# Fitting a Helical Minibinder to a Paenibacillus Rrf2-Family Regulator

The target is an Rrf2 family transcriptional regulator from Paenibacillus, and the sequence here may be only one domain of it. Proteins of this family bind DNA and control gene expression.

Target sequence: MEANKKEAPNAKWFGYALQSLAILAIHNGVCPSCEIAVKMESQATLLRRIMAQLSKYNLVVAKEGRDGGYLLAKPAAQITFADVYRALQLSEPLSQALLDSTSEGIFGKEMQCYFTKFAGDWQKRVLFELEQRTIADLTIGFELK

The binder is a 76-residue minibinder that meets the target through two helices.

Starting binder sequence: SALDSLKEMLKELEEEFEEFQRENKEFLEELAKEAKEKGTKEAEQKLKRAQIISTFMNVFYKAEIAFLSELIKFLN

Predicted complex (target, then binder):
Amino acid sequence: MEANKKEAPNAKWFGYALQSLAILAIHNGVCPSCEIAVKMESQATLLRRIMAQLSKYNLVVAKEGRDGGYLLAKPAAQITFADVYRALQLSEPLSQALLDSTSEGIFGKEMQCYFTKFAGDWQKRVLFELEQRTIADLTIGFELK
Amino acid sequence: SALDSLKEMLKELEEEFEEFQRENKEFLEELAKEAKEKGTKEAEQKLKRAQIISTFMNVFYKAEIAFLSELIKFLN
């Protein structure tokens, strides 16, 4: 069906989100959405979906009106790569698919619980690595001392 | 069929990773060429940012592929 690919955030969303947040951090103020899309060479529709997700998790703020656009909701140094991973819910489609597959009767409830916990532990390990970097790391050379 | 579904997911993920690697290589080569031609600090910083993002994108793909591969292995 048409919806199965467009509804699943993936690693490309993560890359685009990091780039857009870096652009906002460097812009240092409200950045028009068209300027972000041009700098990322990305489709405006995809950018809008990503920004909506980031806004839902309080990483960006959408400003309306003639001076509208986006800005960071908090300092770049306070936004970790892990925060972005969580905001995009990158593991949710995989976890849900595994859960759905295990419920088809091949696994009992005990095995379903085991794989759910296994997926969660794996996600925690990925998040630990991602917590070591912030959006500020992407703005090296633009920071004032 | 659950196993078949997981194998299909792995195949699709591996194909997505290959596409990403191809597109990302071209992107980084273009940025590297720009940085060399312009010689500006701004162009070099753009390249470094792209390289950092690329590194973590590879970590994601490899981690997801490894996880799915291990799950399929357990089911065999």
């Amino acid at each position: 069906m048409e919806a199965n690919k467009k509804e699943a955030p993936n690693a490309k969303w993560f890359g685009y989100a990091l780039q857009s947040l870096a652009i906002l951090a460097i812009h240092n103020g409200v950045c028009p959405s068209c300027e972000i899309a041009v700098k990322m060479e990305s489709q405006a529709t995809l950018l809008r979906r990503i920004m909506a997700q980031l806004s839902k998790y309080n990483l960006v703020v959408a400003k309306e009106g003639r001076d509208g656009g986006y800005l960071l909701a908090k300092p770049a140094a306070q936004i970790t790569f892990a925060d972005v991973y969580r905001a995009l819910q990158l593991s949710e489609p995989l976890s849900q698919a595994l859960l759905d597959s295990t419920s088809e009767g091949i696994f009992g409830k005990e095995m379903q619980c085991y794989f759910t916990k296994f997926a969660g532990d794996w996600q925690k390990r990925v998040l630990f690595e991602l917590e070591q970097r912030t959006i500020a790391d992407l703005t090296i050379g633009f920071e004032l001392k | 069929s659950a196993l078949d579904s997981l194998k299909e997911m792995l195949k699709e993920l591996e194909e997505e990773f290959e596409e990403f690697q191809r597109e990302n290589k071209e992107f980084l080569e273009e940025l590297a060429k720009e940085a060399k031609e312009k010689g500006t600090k701004e162009a070099e910083q753009k390249l470094k940012r792209a390289q950092i993002i690329s590194t973590f994108m590879n970590v994601f793909y490899k981690a997801e592929i490894a996880f799915l591969s291990e799950l399929i292995k357990f089911l065999n």

The site is a largely hydrophobic surface built mostly from target helices. At one end lie Phe14, Gly15, Leu18 and Leu138, with the loop residues Gly141 and Phe142 close by in the site. Phe81, Tyr85 and Leu90 add more greasy surface, and Leu94, Leu98, Phe115, Phe118 and Trp122 form an aromatic-rich region. Charged residues such as Lys12, Glu129 and Arg133 are interspersed. Most of the starting binder's contacts come from its second helix, with a few from the first.

Everything below, structures and outcomes alike, is computed by a model rather than measured, so whether any of these designs really binds is unknown. Each candidate is compared with the reference, meaning the best design so far, and replaces it only if it is predicted to do better.

## 1. Phe67 to Met

The first candidate swaps Phe67 to Met on the binder's second helix. In the starting design, this phenylalanine sits against the target's Leu94, Phe118, Ala119 and Trp122, so it is a large aromatic side chain in a pocket with aromatic walls.

As a result of Phe67 to Met, predicted affinity decreases, and the starting design remains the reference. The model does not place the new methionine reliably enough to read its contacts. A likely reason for the drop is the loss of the aromatic ring, since methionine is hydrophobic but cannot stack as phenylalanine can.

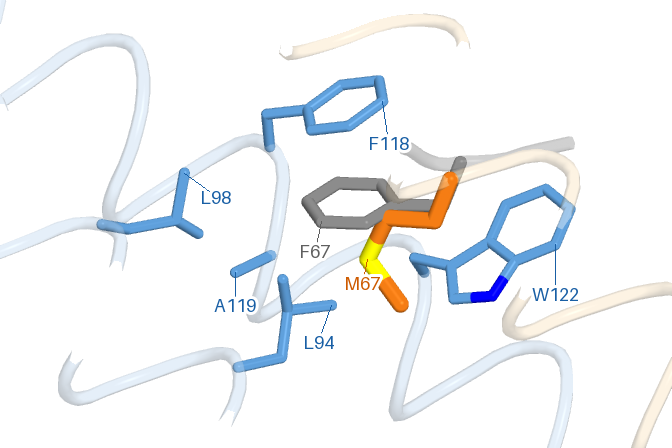
Phe67 to Met on the binder, with the old side chain in gray, the new one in orange, and target residues Leu94, Leu98, Phe118, Ala119 and Trp122 in blue. Here and below, any dashes link polar atoms that lie close in one sampled model; the text goes by what most predictions agree on, which may be fewer bonds.

## 2. Glu70 to Asp

The next swap is Glu70 to Asp, further along the same helix. Glu70 has no steady contact with the target in the reference. The change keeps the negative charge and shortens the side chain by one carbon.

For Glu70 to Asp, predicted binding to the target is lower, and the reference is unchanged. Asp70 has no reliably modelled position, and because the original residue made no lasting contact either, the contacts do not explain the result.

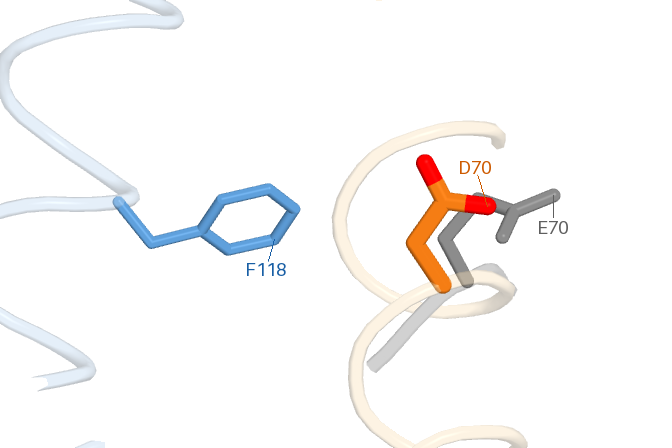
Glu70 to Asp on the binder, shown with target residue Phe118.

## 3. Gln45 to Ala

This candidate swaps Gln45 to Ala on the second helix. Gln45 lies against Gly141 and Phe142 in a target loop, placing a polar amide beside a glycine and an aromatic ring.

Predicted affinity (Gln45 to Ala): improvement over the reference. The swap is carried forward, and the design with Ala45 becomes the new reference. Ala45 still touches Gly141, though its contact with Phe142 is no longer seen. A plausible reading is that a small, nonpolar side chain suits this spot better than an amide that gains no hydrogen bond there.

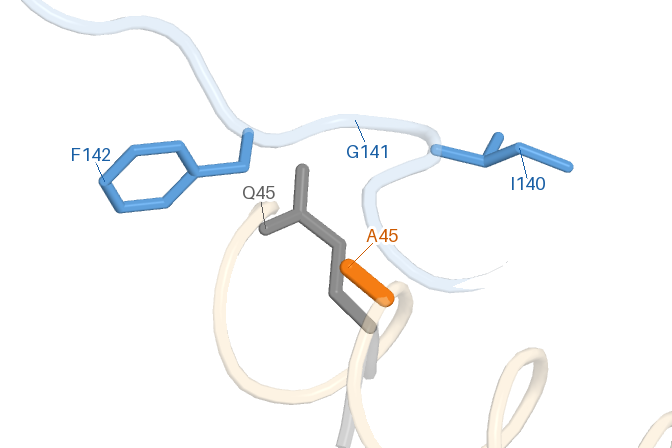
Gln45 to Ala on the binder, shown with target residues Ile140, Gly141 and Phe142.

## 4. Ile53 to Gln

Here Ile53 is swapped to Gln. In the reference, Ile53 is in contact with the target's Leu18, Gln19 and Leu138, mostly greasy company. Glutamine is of broadly similar size but polar.

As a result of Ile53 to Gln, predicted affinity decreases sharply, and the reference stays as it was. The model gives no dependable placement for Gln53. The likely cause is polarity: an amide buried near two leucines gives up its contacts with water and gets little in return.

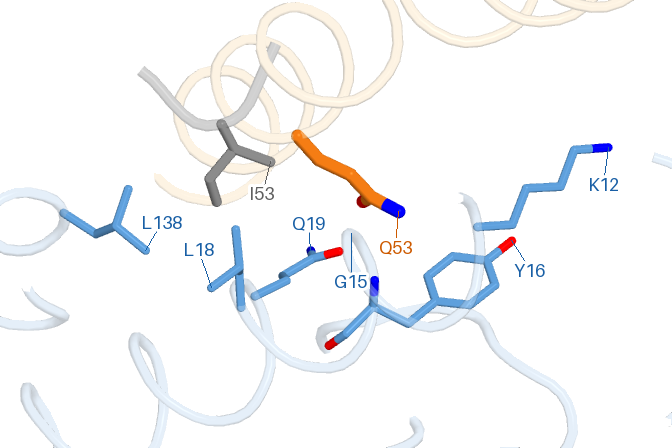
Ile53 to Gln on the binder, shown with target residues Lys12, Gly15, Tyr16, Leu18, Gln19 and Leu138.

## 5. Ile52 to Val with Glu70 to Ile

Two swaps come together in this candidate: Ile52 to Val and Glu70 to Ile. Ile52 rests against Phe81 and Leu138 of the target. Glu70, in the current reference, lies against Phe118. The first swap trims a hydrophobic side chain, while the second replaces a charged one with a greasy one.

For this pair, predicted binding to the target is far lower, and neither swap is kept. Neither new residue is placed with confidence. Since the two changes arrive together, the result cannot be assigned to either one.

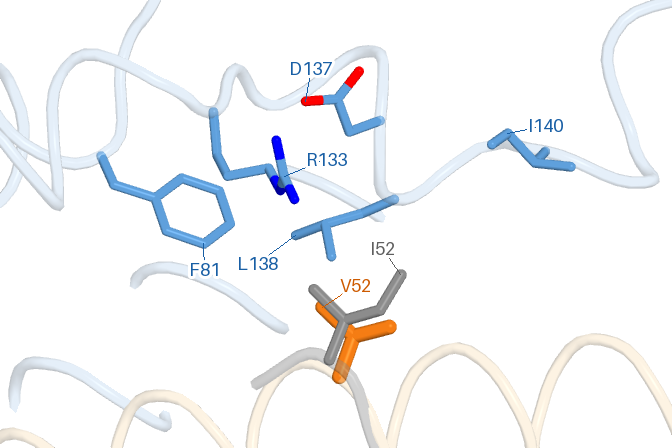
Ile52 to Val on the binder, shown with target residues Phe81, Arg133, Asp137, Leu138 and Ile140.

## 6. Phe56 to Leu with Tyr61 to Val

This candidate pairs Phe56 to Leu with Tyr61 to Val. Phe56 spans Phe81, Leu130 and Arg133 on the target, and Tyr61 touches Ala11. Both swaps put a smaller aliphatic side chain where an aromatic one was.

Predicted affinity (Phe56 to Leu, Tyr61 to Val): a large decline from the reference, which is retained. The positions of both new side chains are uncertain in the model. The loss of aromatic surface is a reasonable suspect, but the pair does not show which ring matters more, or whether both do.

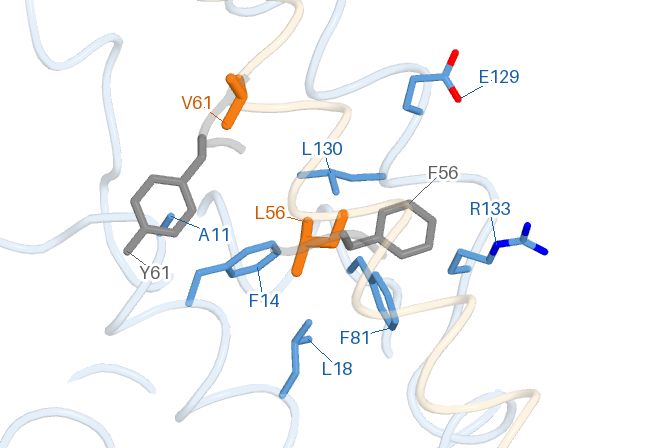
Phe56 to Leu and Tyr61 to Val on the binder, shown with target residues Ala11, Phe14, Leu18, Phe81, Glu129, Leu130 and Arg133.

## 7. Phe60 to Leu with Phe74 to Met

Two more phenylalanines are swapped here, Phe60 to Leu and Phe74 to Met. Phe60 contacts the target's Ala11, Tyr85 and Leu90, while Phe74, near the end of the helix, contacts Met111 and Phe115.

As a result of the two swaps, predicted affinity increases by a large margin. Both are carried forward, so the reference now has Ala45, Leu60 and Met74. Leu60 meets Phe14 and Tyr85, and Met74 reaches Tyr114, Phe115 and Phe118. Elsewhere, the binder's Leu6 gains Ser101 and Glu64 gains Leu94, while Met9 loses Leu94 and Met57 loses Ala11 and Phe14. Perhaps slimmer, more flexible hydrophobic side chains settle more easily among these target aromatics, but the share due to each swap is unknown.

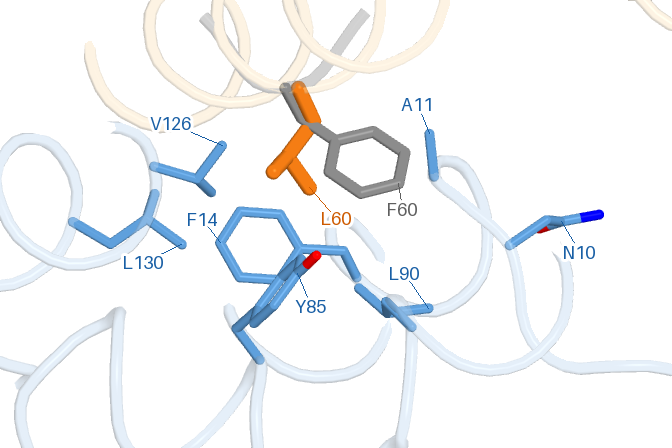
Phe60 to Leu on the binder, shown with target residues Asn10, Ala11, Phe14, Tyr85, Leu90, Val126 and Leu130.

## 8. Ala63 to Ser with Glu70 to Lys

This candidate combines Ala63 to Ser with Glu70 to Lys. Ala63 touches Trp122 of the target and also hydrogen-bonds to it through the binder's backbone. Glu70 lies against Phe118, and its swap reverses the charge.

For the pair, predicted binding to the target is steady, and the reference does not change. Ser63 still hydrogen-bonds to Trp122, and Lys70 still lies against Phe118, although Met9 loses its contact with Pro93. The preserved contacts fit the flat result, but two small opposing effects could also cancel.

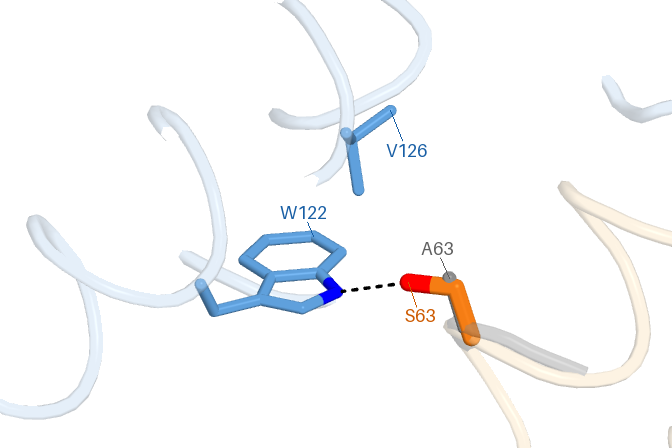
Ala63 to Ser on the binder, shown with target residues Trp122 and Val126.

## 9. Glu42 to Asp

Glu42, at the loop end of the site, is swapped to Asp. The glutamate touches the target's Phe142, and the swap keeps its charge while shortening its reach.

Predicted affinity (Glu42 to Asp): no real departure from the reference, which is kept. Asp42 makes only marginal contact with Gly141 and Phe142. This suggests that the original contact contributes little, at least as the model sees it.

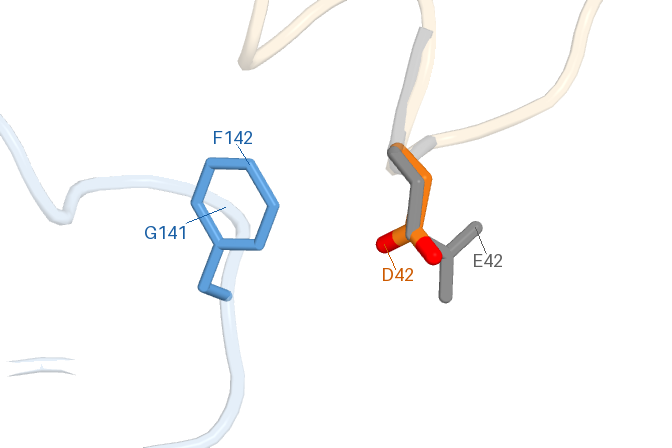
Glu42 to Asp on the binder, shown with target residues Gly141 and Phe142.

## 10. Phe67 to Met, in the newer reference

Phe67 to Met returns, now in a binder that also has Ala45, Leu60 and Met74. In this reference, Phe67 touches Leu94, Leu98, Phe118, Ala119 and Trp122 of the target.

As a result of Phe67 to Met, predicted affinity decreases again, and phenylalanine stays. This time the methionine is clearly placed, and it keeps every one of those contacts except Leu98. Around it, Leu6 trades Ala97 and Ser101 for Leu98, Met9 loses Pro93, Ala66 gains Trp122 and Leu71 gains Phe115. With so many contacts retained, the missing aromatic ring beside Phe118 and Trp122 remains the simplest explanation.

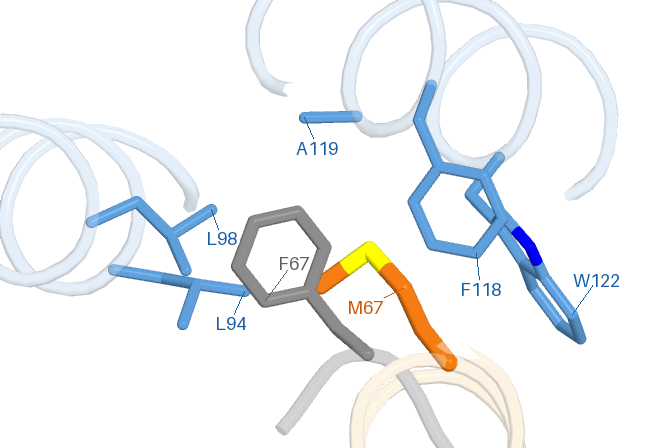
Phe67 to Met on the binder, shown with target residues Leu94, Leu98, Phe118, Ala119 and Trp122.

## 11. Ile53 to Leu with Leu60 to Phe

This candidate swaps Ile53 to Leu and returns position 60 from Leu to Phe. Ile53 contacts Gly15, Leu18, Gln19 and Leu138 on the target, and Leu60 contacts Phe14 and Tyr85.

For this pair, predicted binding to the target is far lower, and neither swap is adopted. Leu53 keeps Leu18 and Gln19 but loses Gly15 and Leu138. Phe60 keeps both of its partners and adds Ala11, so a longer contact list does not mean a better prediction. Nearby, Ile52 loses Phe81, and on the first helix Glu16 gains a hydrogen bond to the backbone of Lys12. The poorer fit at position 53 may contribute, but the two swaps cannot be separated.

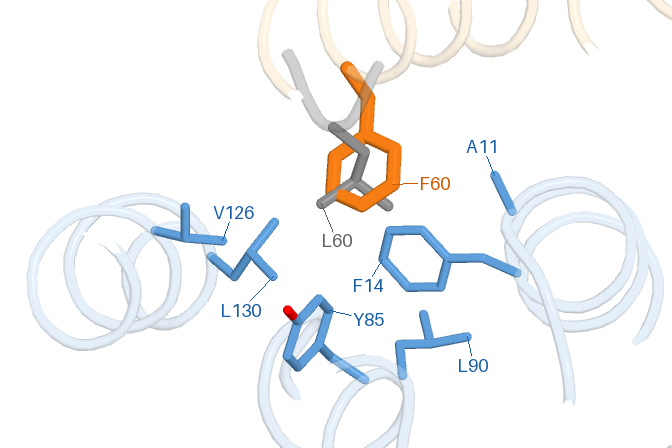
Leu60 to Phe on the binder, shown with target residues Ala11, Phe14, Tyr85, Leu90, Val126 and Leu130.

## 12. Ala63 to Ser, alone

Ala63 to Ser is now tried by itself. As before, the alanine touches Trp122 and hydrogen-bonds to it through the binder's backbone.

Predicted affinity (Ala63 to Ser): essentially level with the reference, which keeps its alanine. The backbone hydrogen bond to Trp122 survives, the side-chain contact with Trp122 is no longer seen, and Glu16 gains a salt bridge with the target's Lys5. Serine is nearly as small as alanine, which probably explains why it is tolerated.

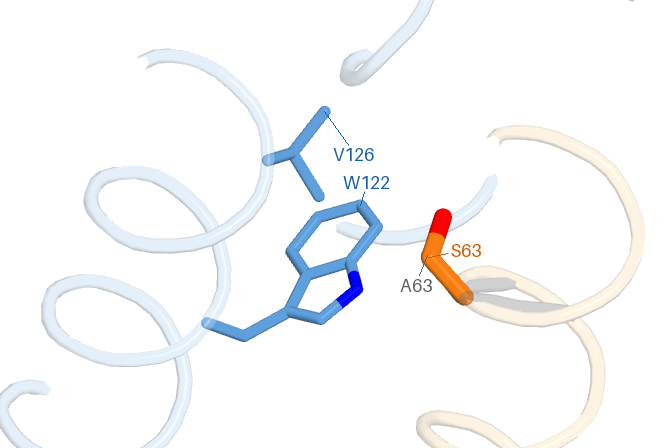
Ala63 to Ser on the binder, shown with target residues Trp122 and Val126.

## 13. Glu12 to Trp with Ala63 to Val

Here Glu12 to Trp, on the first helix, is paired with Ala63 to Val. Glu12 has no steady contact with the target, while Ala63 has the Trp122 contacts already described.

As a result of the two swaps, predicted affinity decreases, and the reference stands. Trp12 only grazes Lys5. Val63 touches Trp122 and Val126, but the backbone hydrogen bond to Trp122 is gone. That loss could matter, though the bulky new tryptophan may share the blame.

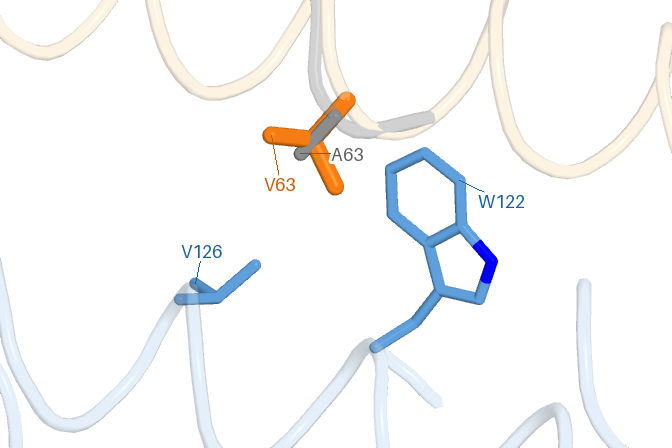
Ala63 to Val on the binder, shown with target residues Trp122 and Val126.

## 14. Ile52 to Val, alone

Ile52 to Val, seen earlier beside Glu70 to Ile, is now tested by itself. Ile52 sits against Phe81 and Leu138 of the target.

For Ile52 to Val, predicted binding to the target is steady, and isoleucine remains in the reference. Val52 touches the same two residues, as might be expected of a slightly smaller side chain with the same branched, hydrophobic character. This shifts suspicion for the earlier drop toward Ile70, with the caution that the rest of the binder has changed since then.

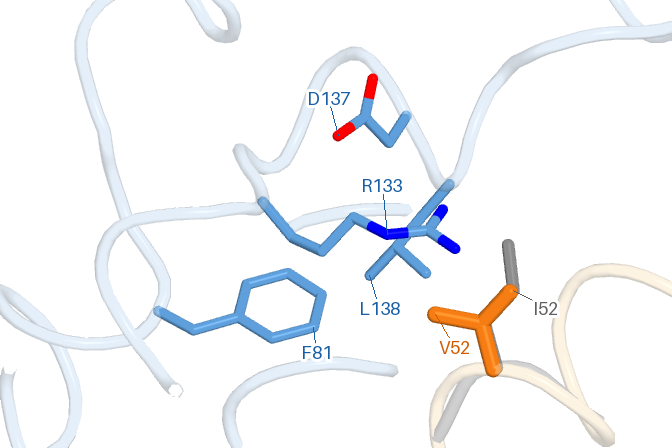
Ile52 to Val on the binder, shown with target residues Phe81, Arg133, Asp137 and Leu138.

## 15. Glu12 to Asp

Glu12 is swapped to Asp, a shorter residue with the same charge. The glutamate has no steady contact with the target.

Predicted affinity (Glu12 to Asp): no clear departure from the reference, which is retained. Asp12 makes no steady contact either, so a flat result is unsurprising.

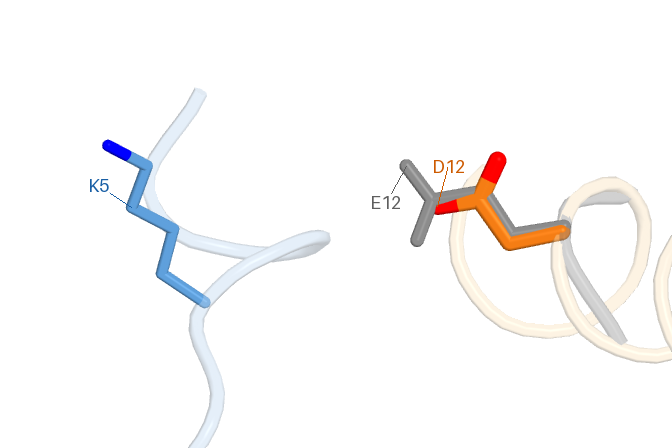
Glu12 to Asp on the binder, shown with target residue Lys5.

## 16. Met57 to Gln with Glu70 to Asp

This candidate joins Met57 to Gln with Glu70 to Asp. Met57 touches Gly15 of the target, and Glu70 lies against Phe118.

As a result of the pair, predicted affinity holds, and the reference is unchanged. Gln57 keeps Gly15, and its side chain hydrogen-bonds to the backbone of Ala11. Asp70 keeps Phe118, while Ala45 loses Gly141. The new hydrogen bond may offset the loss of a greasy side chain at position 57.

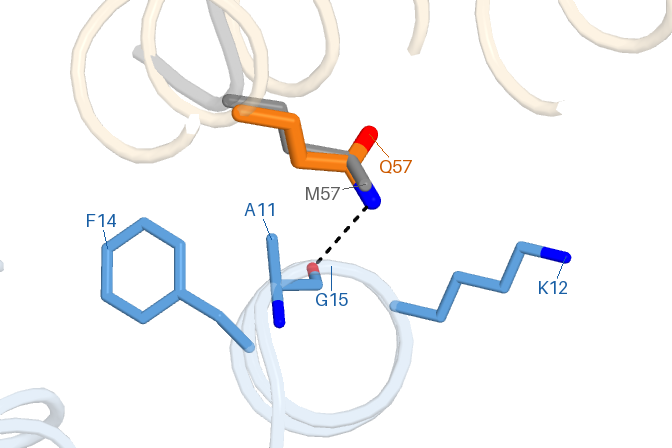
Met57 to Gln on the binder, shown with target residues Ala11, Lys12, Phe14 and Gly15.

## The best design

The best design overall is the one from candidate 7, which carries Gln45 to Ala, Phe60 to Leu and Phe74 to Met. Its predicted binding is far better than that of the starting design, and its interface is modelled with confidence.

Final binder sequence: SALDSLKEMLKELEEEFEEFQRENKEFLEELAKEAKEKGTKEAEAKLKRAQIISTFMNVLYKAEIAFLSELIKMLN

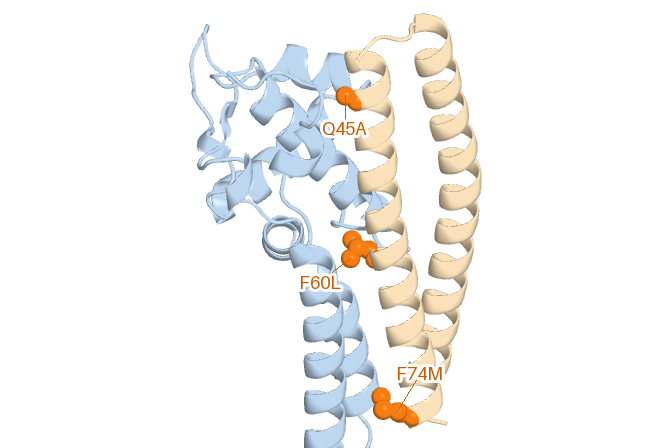
The whole final complex, with the target in pale blue, the binder in pale orange, and the side chains that differ from the start as orange spheres.

## What this target wants from a binder

The predictions favor a second helix that presents a mostly hydrophobic face, with the shape of each side chain matched to its place. Position 67 has the clearest requirement: phenylalanine beside Phe118 and Trp122, since methionine is predicted to be worse in both backgrounds. Position 53 favors isoleucine near Leu18 and Leu138. Glutamine there is strongly disfavored, and leucine fares badly too, though only alongside Phe60. Position 52 needs a hydrophobic residue but accepts valine as well as isoleucine.

Bigger is not always better. Leu60 and Met74 together are predicted to improve greatly on two phenylalanines, and Ala45 beats glutamine beside Gly141. Phe56 and Tyr61 are best left aromatic for now, although they were only changed together. Position 63 favors a small residue, alanine or serine, near Trp122. Valine looks risky, but it was tested only with Trp12.

Some positions are forgiving. Glu12 and Glu42 can each become aspartate at little predicted cost, and Gln57 is tolerated alongside Asp70. Position 70 is less settled: aspartate is worse alone in the starting design but neutral later beside Gln57, lysine is neutral beside Ser63, and isoleucine appears only in a pair that does far worse. Above all, the predictions advise against burying an unpaired polar group among the target's leucines, removing the ring at position 67, or judging a swap by its number of contacts alone.